# Fitting an Antibody Fv to an SCP2 Domain

A surface made largely of small and nonpolar side chains poses a chemical problem: a binder must cover the hydrocarbon closely while finding partners for any backbone groups and charges it buries. The target here, an SCP2 sterol-binding domain-containing protein from a Deltaproteobacteria bacterium, presented such a site across its helices and connecting loops. All structures and outcomes below were computed, not measured, with each effect resting on a model's assessment of the predicted interface.

Target sequence: MAEPLSVKPIFEAMPFSLNKEAVKEAAAVYQFNLSGEGGGQFVVAIKNGACTVQEGVTPAPDATISAAAADYLSVVTGAVPFGLAYINGRLKVEGDLRLVLRLGTYFAPQS

Starting Fv: VH: EVQLQESGPSLVKPSQTLSLTCSVTGDSAPIVVINWIRKFPGNKLEYMGYILSERIIFYNPSLESRISITRDTSKNQYYLQLNSVTTEDTATYFCARNSKYDPFVYWGQGTTLTVSS VL: QAVVTQESALTTSPGETVTLTCRSSTGAVTTLNDANWVQEKPDHLFTGLIGGTSNRLPGVPARFSGSLIGDKAALTITGAQTEDEAIYFCALAYNDLRVFGGGTKLTVL

A model of the two together, with the target as the first chain:
Amino acid sequence: MAEPLSVKPIFEAMPFSLNKEAVKEAAAVYQFNLSGEGGGQFVVAIKNGACTVQEGVTPAPDATISAAAADYLSVVTGAVPFGLAYINGRLKVEGDLRLVLRLGTYFAPQS
Amino acid sequence: EVQLQESGPSLVKPSQTLSLTCSVTGDSAPIVVINWIRKFPGNKLEYMGYILSERIIFYNPSLESRISITRDTSKNQYYLQLNSVTTEDTATYFCARNSKYDPFVYWGQGTTLTVSS
Amino acid sequence: QAVVTQESALTTSPGETVTLTCRSSTGAVTTLNDANWVQEKPDHLFTGLIGGTSNRLPGVPARFSGSLIGDKAALTITGAQTEDEAIYFCALAYNDLRVFGGGTKLTVL
């Protein structure tokens, strides 16, 4: 039986995919609001060289990313580039866009 | 360790439907994108489309009326169907898997299809 | 329909630096086009090299780098080696669609 579409495994993997050197001095709280089938609300905090992920809402995130769950999945799996999704309105960002642009670097492999 | 292998017929007649299988081994990622790409005689590559899930599929507009991409996750297999083929569909067909934020990281060896009467 | 253009062939020598380019018919190539570079060796052996314009993929030798130069995406091989003789394709993103260039045959003599 095929598993239901869900963003949750992506978020559950984030703490274990962290590039420790890239996040050494980073501190930011991100709110994700992902609509539609398989979506949800997630809070991602980067602090003290670590990443935590919780389902839910935080009152004062540094940045908020909103998208349909399908668009978010397409971006994080390499199907659609982030920049194109943002410019075309498939991802919306409120708050500090620079922090959102940096977010991808926190999970890139260190060579 | 991720390995992809394309399989299917080597010869199909015009107007028939091409059906190809991509078998993936060594892959434990929770969400996988598989792309289909073909290489024509003369070194031209054409991106055909991708599947992320049954609800998230992209087709190159040039093929949209003829192409279907599906999967069976229990077998870790991905399928390409191309209807109403002509000799212009003669090519080597590849599947390729994304990794993280990057497309086309792992490629299969390709399978060559000739469309001929 | 966007057309992606590459040099058809380039020749270099071992130890030399060579740059391959990738041009879009729709205008200047930017990071929004998310340039990808792949290498094809004989018998359809494709290997991903560069993603996201400049990100070297795992296992790719450090002599390969990606960048934007002027209005084009570029693949630079610093200190070319004889095993780098291959066909190199770039791909540019236009939303969900990827469009490949015609490929550059690199000869290393």

Numbering is sequential along each chain. Binder residues are labelled VH or VL, and unlabelled residues belong to the target. Each trial was built on the baseline, the best design up to that point.

## Trial 1: VH P103Q

Per the model, VH P103Q probably impaired recognition severely. VH Pro103, in CDR-H3, had only grazed Gly78, yet with glutamine the Fv could not be placed reliably. So small a contact does not explain the loss; proline restricts backbone rotation and may have held the loop in shape.

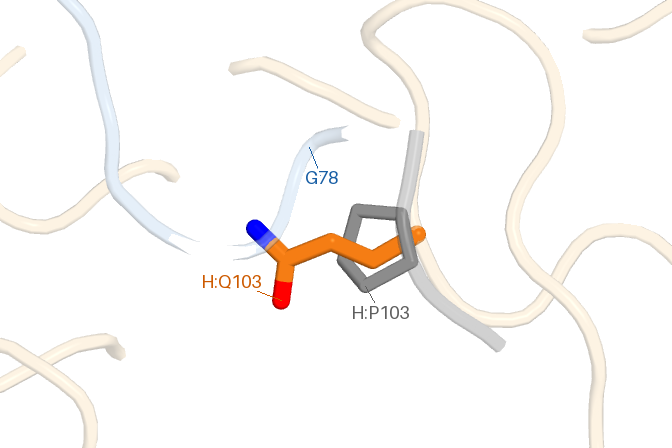
VH P103Q near Gly78, with the old side chain gray, the new one orange and target residues blue. The close-ups each come from a single predicted structure, whose polar contacts are dashed; the text counts only contacts that most of the models share.

## Trial 2: VH R55D + VL L32I + VL R98W

This variant was predicted to bind far less tightly than the baseline, and its position was uncertain. VH Arg55 had formed a salt bridge with Glu37, which aspartate would tend to repel. VL Leu32 had rested on Gly83, Leu84 and Ile87, while VL Arg98 had hydrogen-bonded to the Gly78 and Ala79 backbone. Any of the edits could have been responsible.

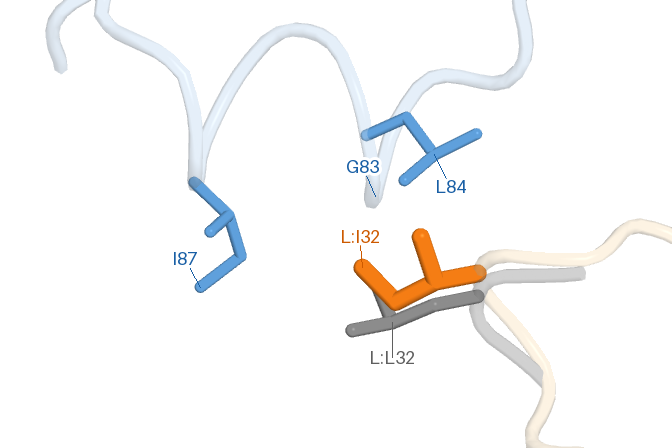
VL L32I beside Gly83, Leu84 and Ile87, overlaid on the baseline pose.

## Trial 3: VH Y50K + VH I56V + VH Y101R

For this variant, expected binding was much weaker than the baseline's, and no dependable complex emerged. VH Tyr50 had covered Ala79, VH Ile56 had met Leu5 and Ala70, and VH Tyr101 had lain against Val76. Placing positive charges at nonpolar contacts while shortening the isoleucine plausibly cost packing, though the effects were inseparable.

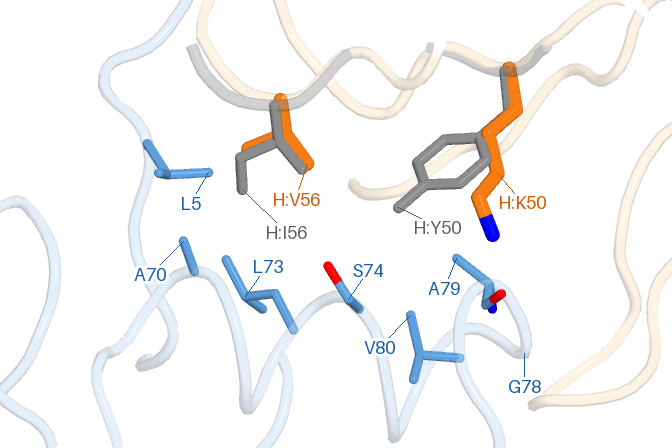
VH I56V + VH Y50K near Leu5, Ala70 and Ala79, overlaid on the baseline pose.

## Trial 4: VL R98L

By the model's estimate, VL R98L greatly impaired recognition, leaving the binding mode unresolved. The CDR-L3 arginine had touched Pro81 and hydrogen-bonded to the backbone of Gly78 and Ala79. Leucine offers hydrocarbon but no side-chain donor, so this single edit suggested that the target loop needed a polar partner.

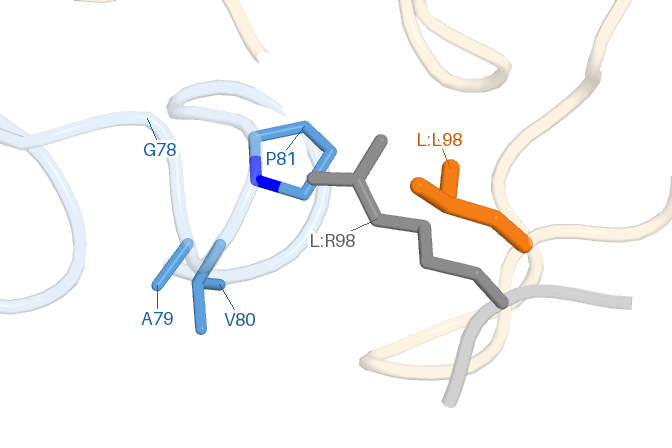
VL R98L beside the target loop from Gly78 to Pro81.

## Trial 5: VL A93W

The VL A93W variant was predicted to bind about as well as the baseline. Alanine had contacted Pro81; tryptophan also reached Ala79, Val80 and Leu84. VH Asn98 gained a hydrogen bond to the Gly78 backbone and VH Tyr101 reached Val75, but VL Arg98 lost its bond to Gly78 and VL Asp96 its salt bridge with Arg90. Gains and losses apparently cancelled, and the edit was not kept.

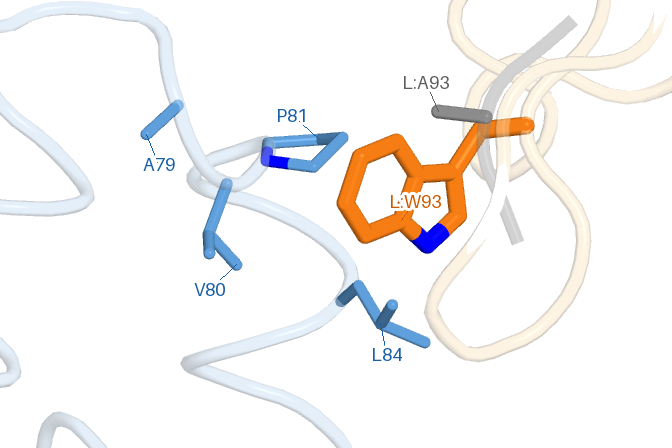
VL A93W with Ala79, Val80, Pro81 and Leu84.

## Trial 6: VH Y50R + VL Y94N + VL D96A

Expected binding for this variant fell far below the baseline's, with no trustworthy pose. Arginine put a charge where VH Tyr50 had covered Ala79, and alanine removed the carboxylate that paired VL Asp96 with Arg90. VL Tyr94 had only brushed Leu84. The first two edits seemed the likelier causes, but neither was isolated.

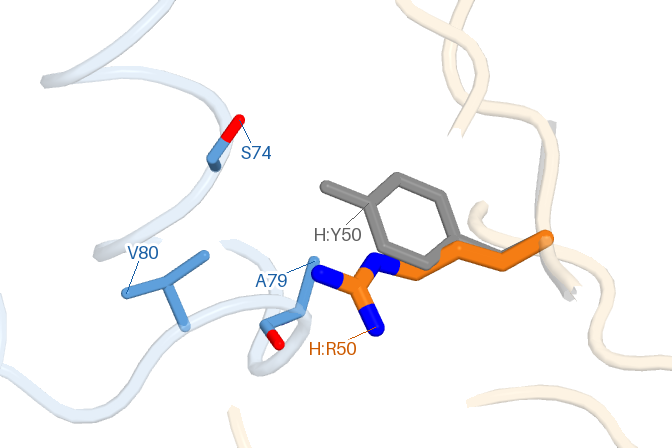
VH Y50R near Ser74, Ala79 and Val80, overlaid on the baseline pose.

## Trial 7: VH V33T + VH Y101Q + VL D34Y

Per the model, these edits probably did great harm to recognition, and the Fv had no well-defined placement. The original residues had contacted Thr77, Val76 and Pro81, respectively. Both VH edits made a contact more polar, while the VL edit added a bulky ring. Poorer burial or crowding could each account for the result.

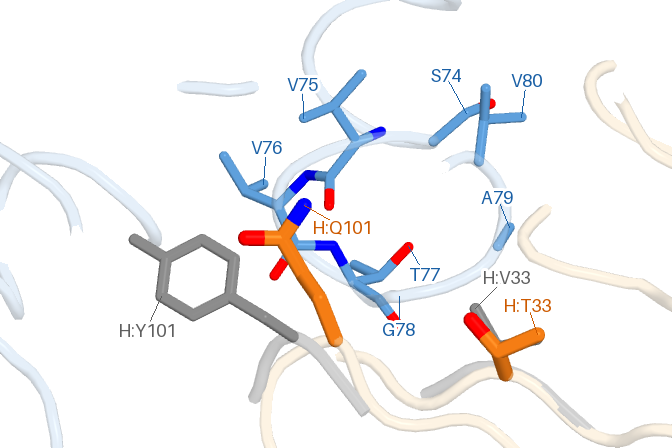
VH Y101Q + VH V33T near Val76 and Thr77, overlaid on the baseline pose.

## Trial 8: VH R55Q + VH N98G + VL D96E

This variant was predicted to bind much less tightly than the baseline, and its geometry was unreliable. Glutamine removed the charge facing Glu37, and glycine removed the VH Asn98 amide that had bonded to the Thr77 backbone. Glutamate kept the charge opposite Arg90 but lengthened its tether. The combined disturbance of polar contacts may have been too great.

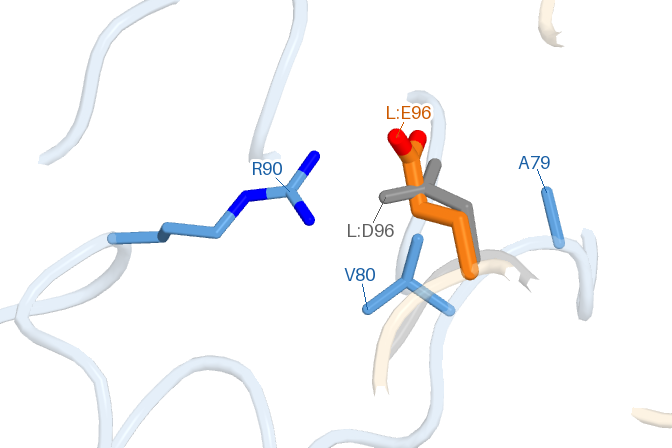
VL D96E near Ala79, Val80 and Arg90, overlaid on the baseline pose.

## Trial 9: VH V33Y + VH Y50V + VL R98L

For this variant, we expected far weaker binding than the baseline's; the model found no convincing arrangement. The VH edits added bulk beside Thr77 and removed it beside Ala79. Since VL R98L alone had been very damaging, the trial revealed little about either.

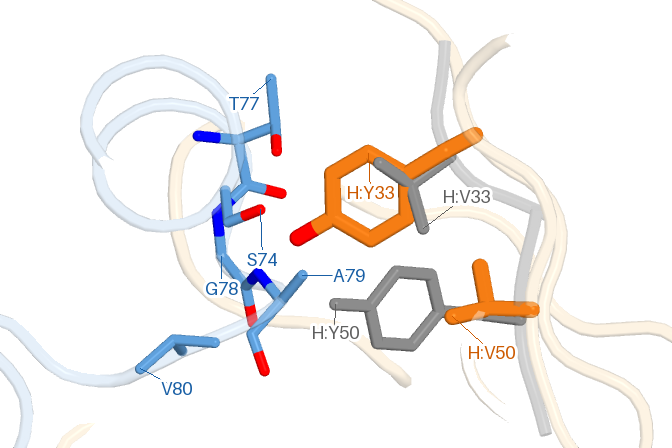
VH V33Y + VH Y50V near Thr77 and Ala79, overlaid on the baseline pose.

## Trial 10: VH Y101F

Per the model, VH Y101F probably enhanced recognition, and it became the baseline. Phenylalanine kept the tyrosine's contact with Val76 and added Gly104, while neighbouring VH Lys100 gained a hydrogen bond to the Phe107 backbone. Losing the hydroxyl presumably let the ring settle better against a nonpolar surface. That reading also fitted the poor variants containing arginine or glutamine here.

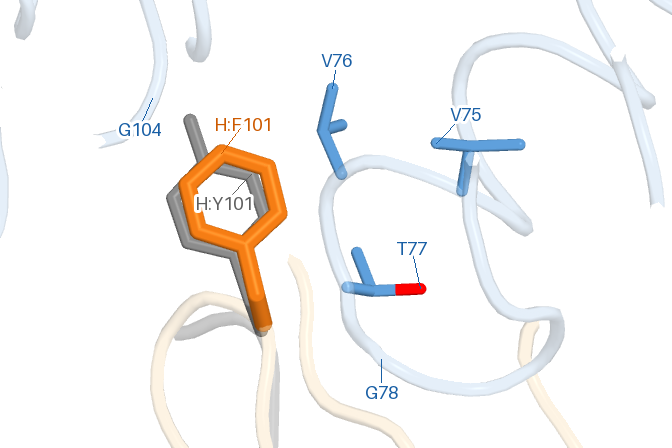
VH Y101F with Val75, Val76 and Gly104.

## Trial 11: VH V33A + VH D102L + VL L32F

This variant was predicted to bind more tightly than the baseline, and all three edits were carried forward. VH Ala33 retained only a light touch on Thr77. VH Leu102 lay against Pro109, whereas the aspartate had merely skimmed Gly78. VL Phe32 covered Gly83, Leu84 and Ile87, as leucine had.

VH Phe101 also gained Val75 and a main-chain hydrogen bond with Val76, although VH Lys100 lost its Phe107 bond and its Pro109 contact. CDR-H3 may have seated better, but no single edit could be credited.

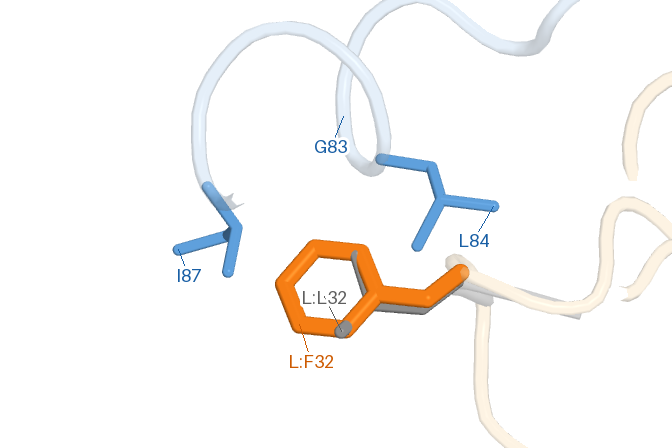
VL L32F against Gly83, Leu84 and Ile87.

## Trial 12: VH E54F + VH R55Y + VH I56M

For this CDR-H2 variant, expected binding was far weaker than the baseline's, and the complex was poorly defined. VH Glu54 had contacted Ala2, VH Arg55 had paired with Glu37, and VH Ile56 had fitted against Leu5, Ala70 and Leu73. Larger nonpolar groups may not have repaid the lost charge pair and branched fit, though the individual costs remained unknown.

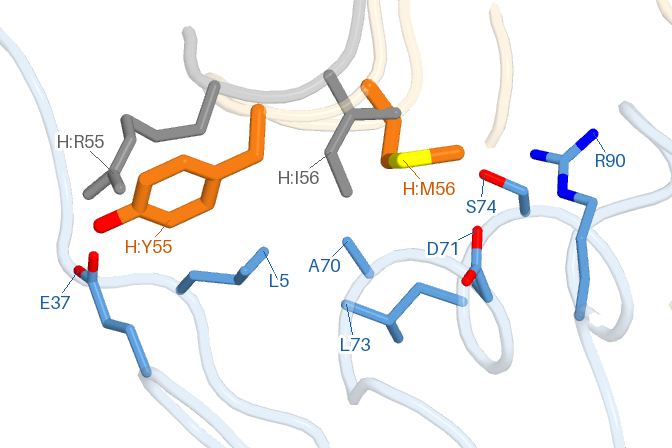
VH I56M + VH R55Y near Leu5, Glu37, Ala70 and Leu73, overlaid on the baseline pose.

## Trial 13: VL R98Q

In the prediction, VL R98Q impaired recognition. Arginine's hydrogen bonds to the Gly78 and Ala79 backbone gave way to a faint contact with Ala79. Glutamine can donate hydrogen bonds, but it is shorter and neutral. Together with the leucine result, this implied that polarity alone was insufficient and that arginine's reach or guanidinium group mattered.

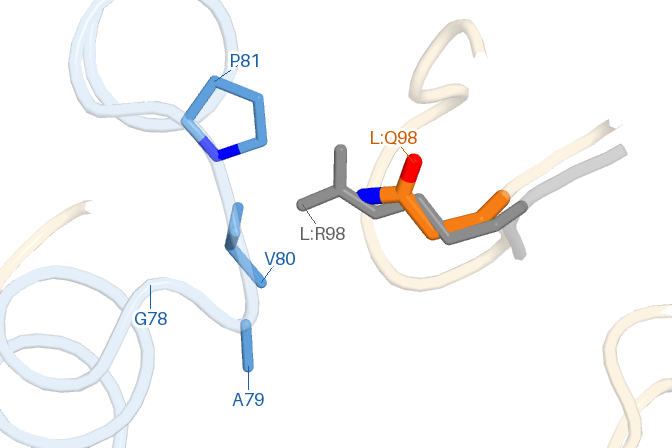
VL R98Q beside Gly78, Ala79, Val80 and Pro81.

## Trial 14: VH S53F + VH S99D + VL L57A

This variant was predicted to bind less tightly than the baseline. VH Phe53 spread over Glu3, Leu5 and Leu73, where serine had just reached Leu5. VH Asp99 exchanged slight contacts with Thr77 and Gly78 for one with Pro109, and VL Ala57 lost a marginal contact with Ser111.

Among other gains, VH Arg71 paired with Glu3. However, VH Phe101 lost Val75 and Val76, and VH Asn98 lost its bond to Gly78. The new peripheral contacts apparently did not repay these central losses.

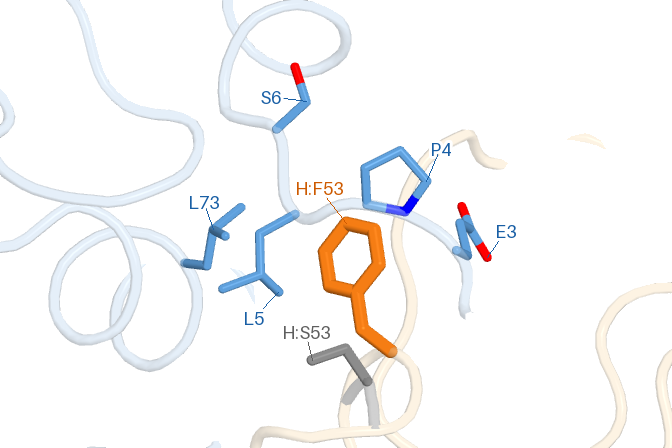
VH S53F with Glu3, Leu5 and Leu73.

## Trial 15: VH K100M

For the VH K100M variant, we expected stronger binding than the baseline's, and the edit was kept. Lysine had lain against Val76 and Phe107. Methionine retained both and added Met14 and Ser17, while VH Phe101 also reached Phe107. A flexible, uncharged chain probably filled this largely nonpolar patch without the cost of desolvating an ammonium group.

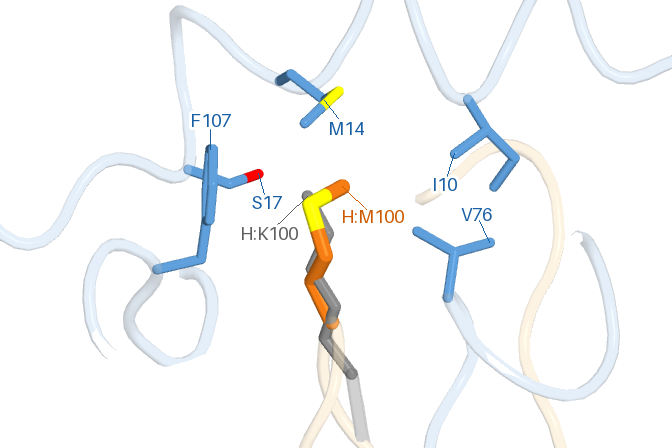
VH K100M among Met14, Ser17, Val76 and Phe107.

## Trial 16: VH P30N + VH S53L + VH V105T

Per the model, these edits probably left recognition about unchanged, and they were not kept. VH Pro30 had rested on Pro9 and Ala13, whereas asparagine only skirted Glu3 and Pro9. VH Leu53 packed against Glu3 and Leu5, VH Thr105 newly met Pro109, and VH Met100 extended to Ile10 and Ala13. The added packing may simply have offset what proline had supplied.

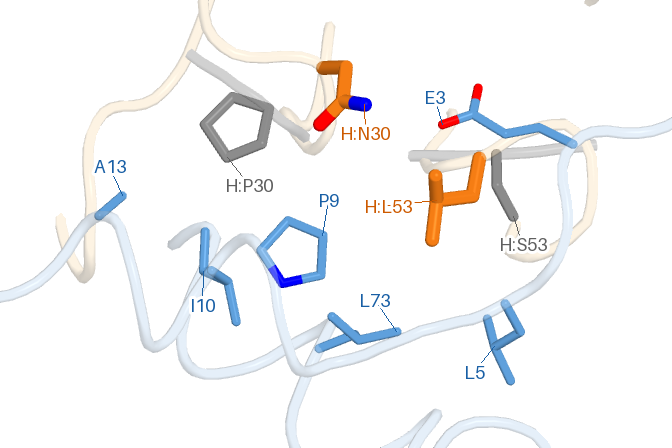
VH S53L + VH P30N near Glu3, Leu5, Pro9 and Ala13.

## Trial 17: VH E54D

The VH E54D variant was predicted to bind about as well as the baseline, which was retained. Aspartate preserved the charge and the Ala2 contact, and VH Leu52 picked up Ser74. Side-chain length seemed to matter little here, beside the target's amino terminus.

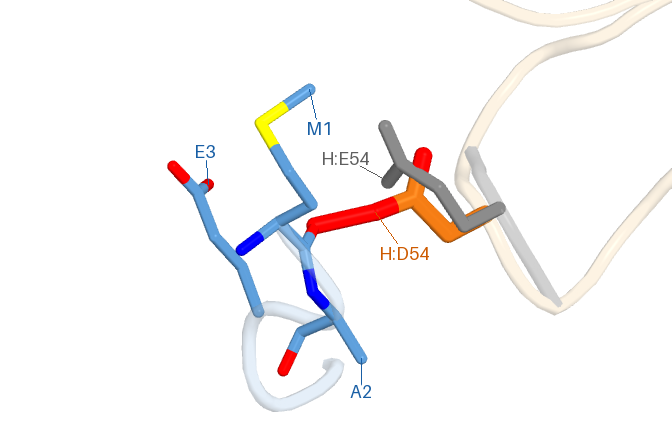
VH E54D beside Met1, Ala2 and Glu3.

## The resulting design

The best design came from trial 15 and carried VH V33A + VH K100M + VH Y101F + VH D102L + VL L32F. Its interface was confidently modelled, and its predicted binding was far better than the starting Fv's.

Final Fv: VH: EVQLQESGPSLVKPSQTLSLTCSVTGDSAPIVAINWIRKFPGNKLEYMGYILSERIIFYNPSLESRISITRDTSKNQYYLQLNSVTTEDTATYFCARNSMFLPFVYWGQGTTLTVSS VL: QAVVTQESALTTSPGETVTLTCRSSTGAVTTFNDANWVQEKPDHLFTGLIGGTSNRLPGVPARFSGSLIGDKAALTITGAQTEDEAIYFCALAYNDLRVFGGGTKLTVL

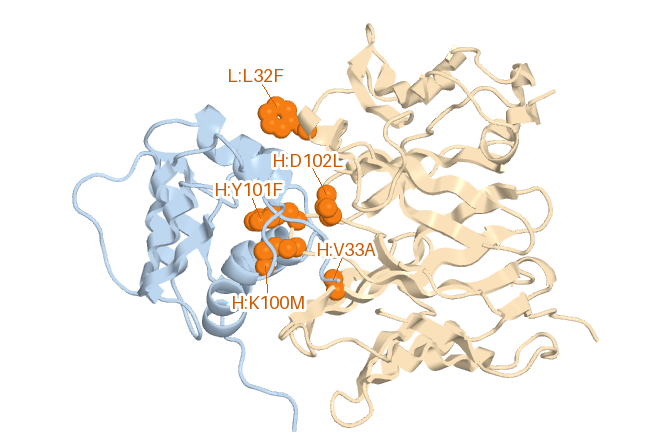
The final complex, with the target pale blue, the binder pale orange and side chains changed from the start as orange spheres.

## What this target wants from a binder

The predictions favored nonpolar CDR-H3 side chains on the patch around Val76 and Phe107: flexible methionine at VH 100 and a phenylalanine ring at VH 101. They also favored VL Arg98 as a long hydrogen-bond donor to the Gly78 and Ala79 backbone, and VH Pro103, probably for loop shape. Single edits supported each of these preferences.

Other features were supported only by their contacts and by combined edits. VH Ala33, VH Leu102 and VL Phe32 were favored as a set. Aromatic VH Tyr50 covered Ala79, branched VH Ile56 met Leu5, Ala70 and Leu73, and the VH Asn98 amide bonded to the Thr77 and Gly78 backbone. VH Arg55 and VL Asp96 supplied opposite charges to Glu37 and Arg90.

The predictions argued against replacing VL Arg98 or VH Pro103 and, less directly, against charging the nonpolar contacts or disturbing several polar ones at once. Extra bulk brought no predicted benefit when it came at the expense of existing contacts along Val75 to Ala79.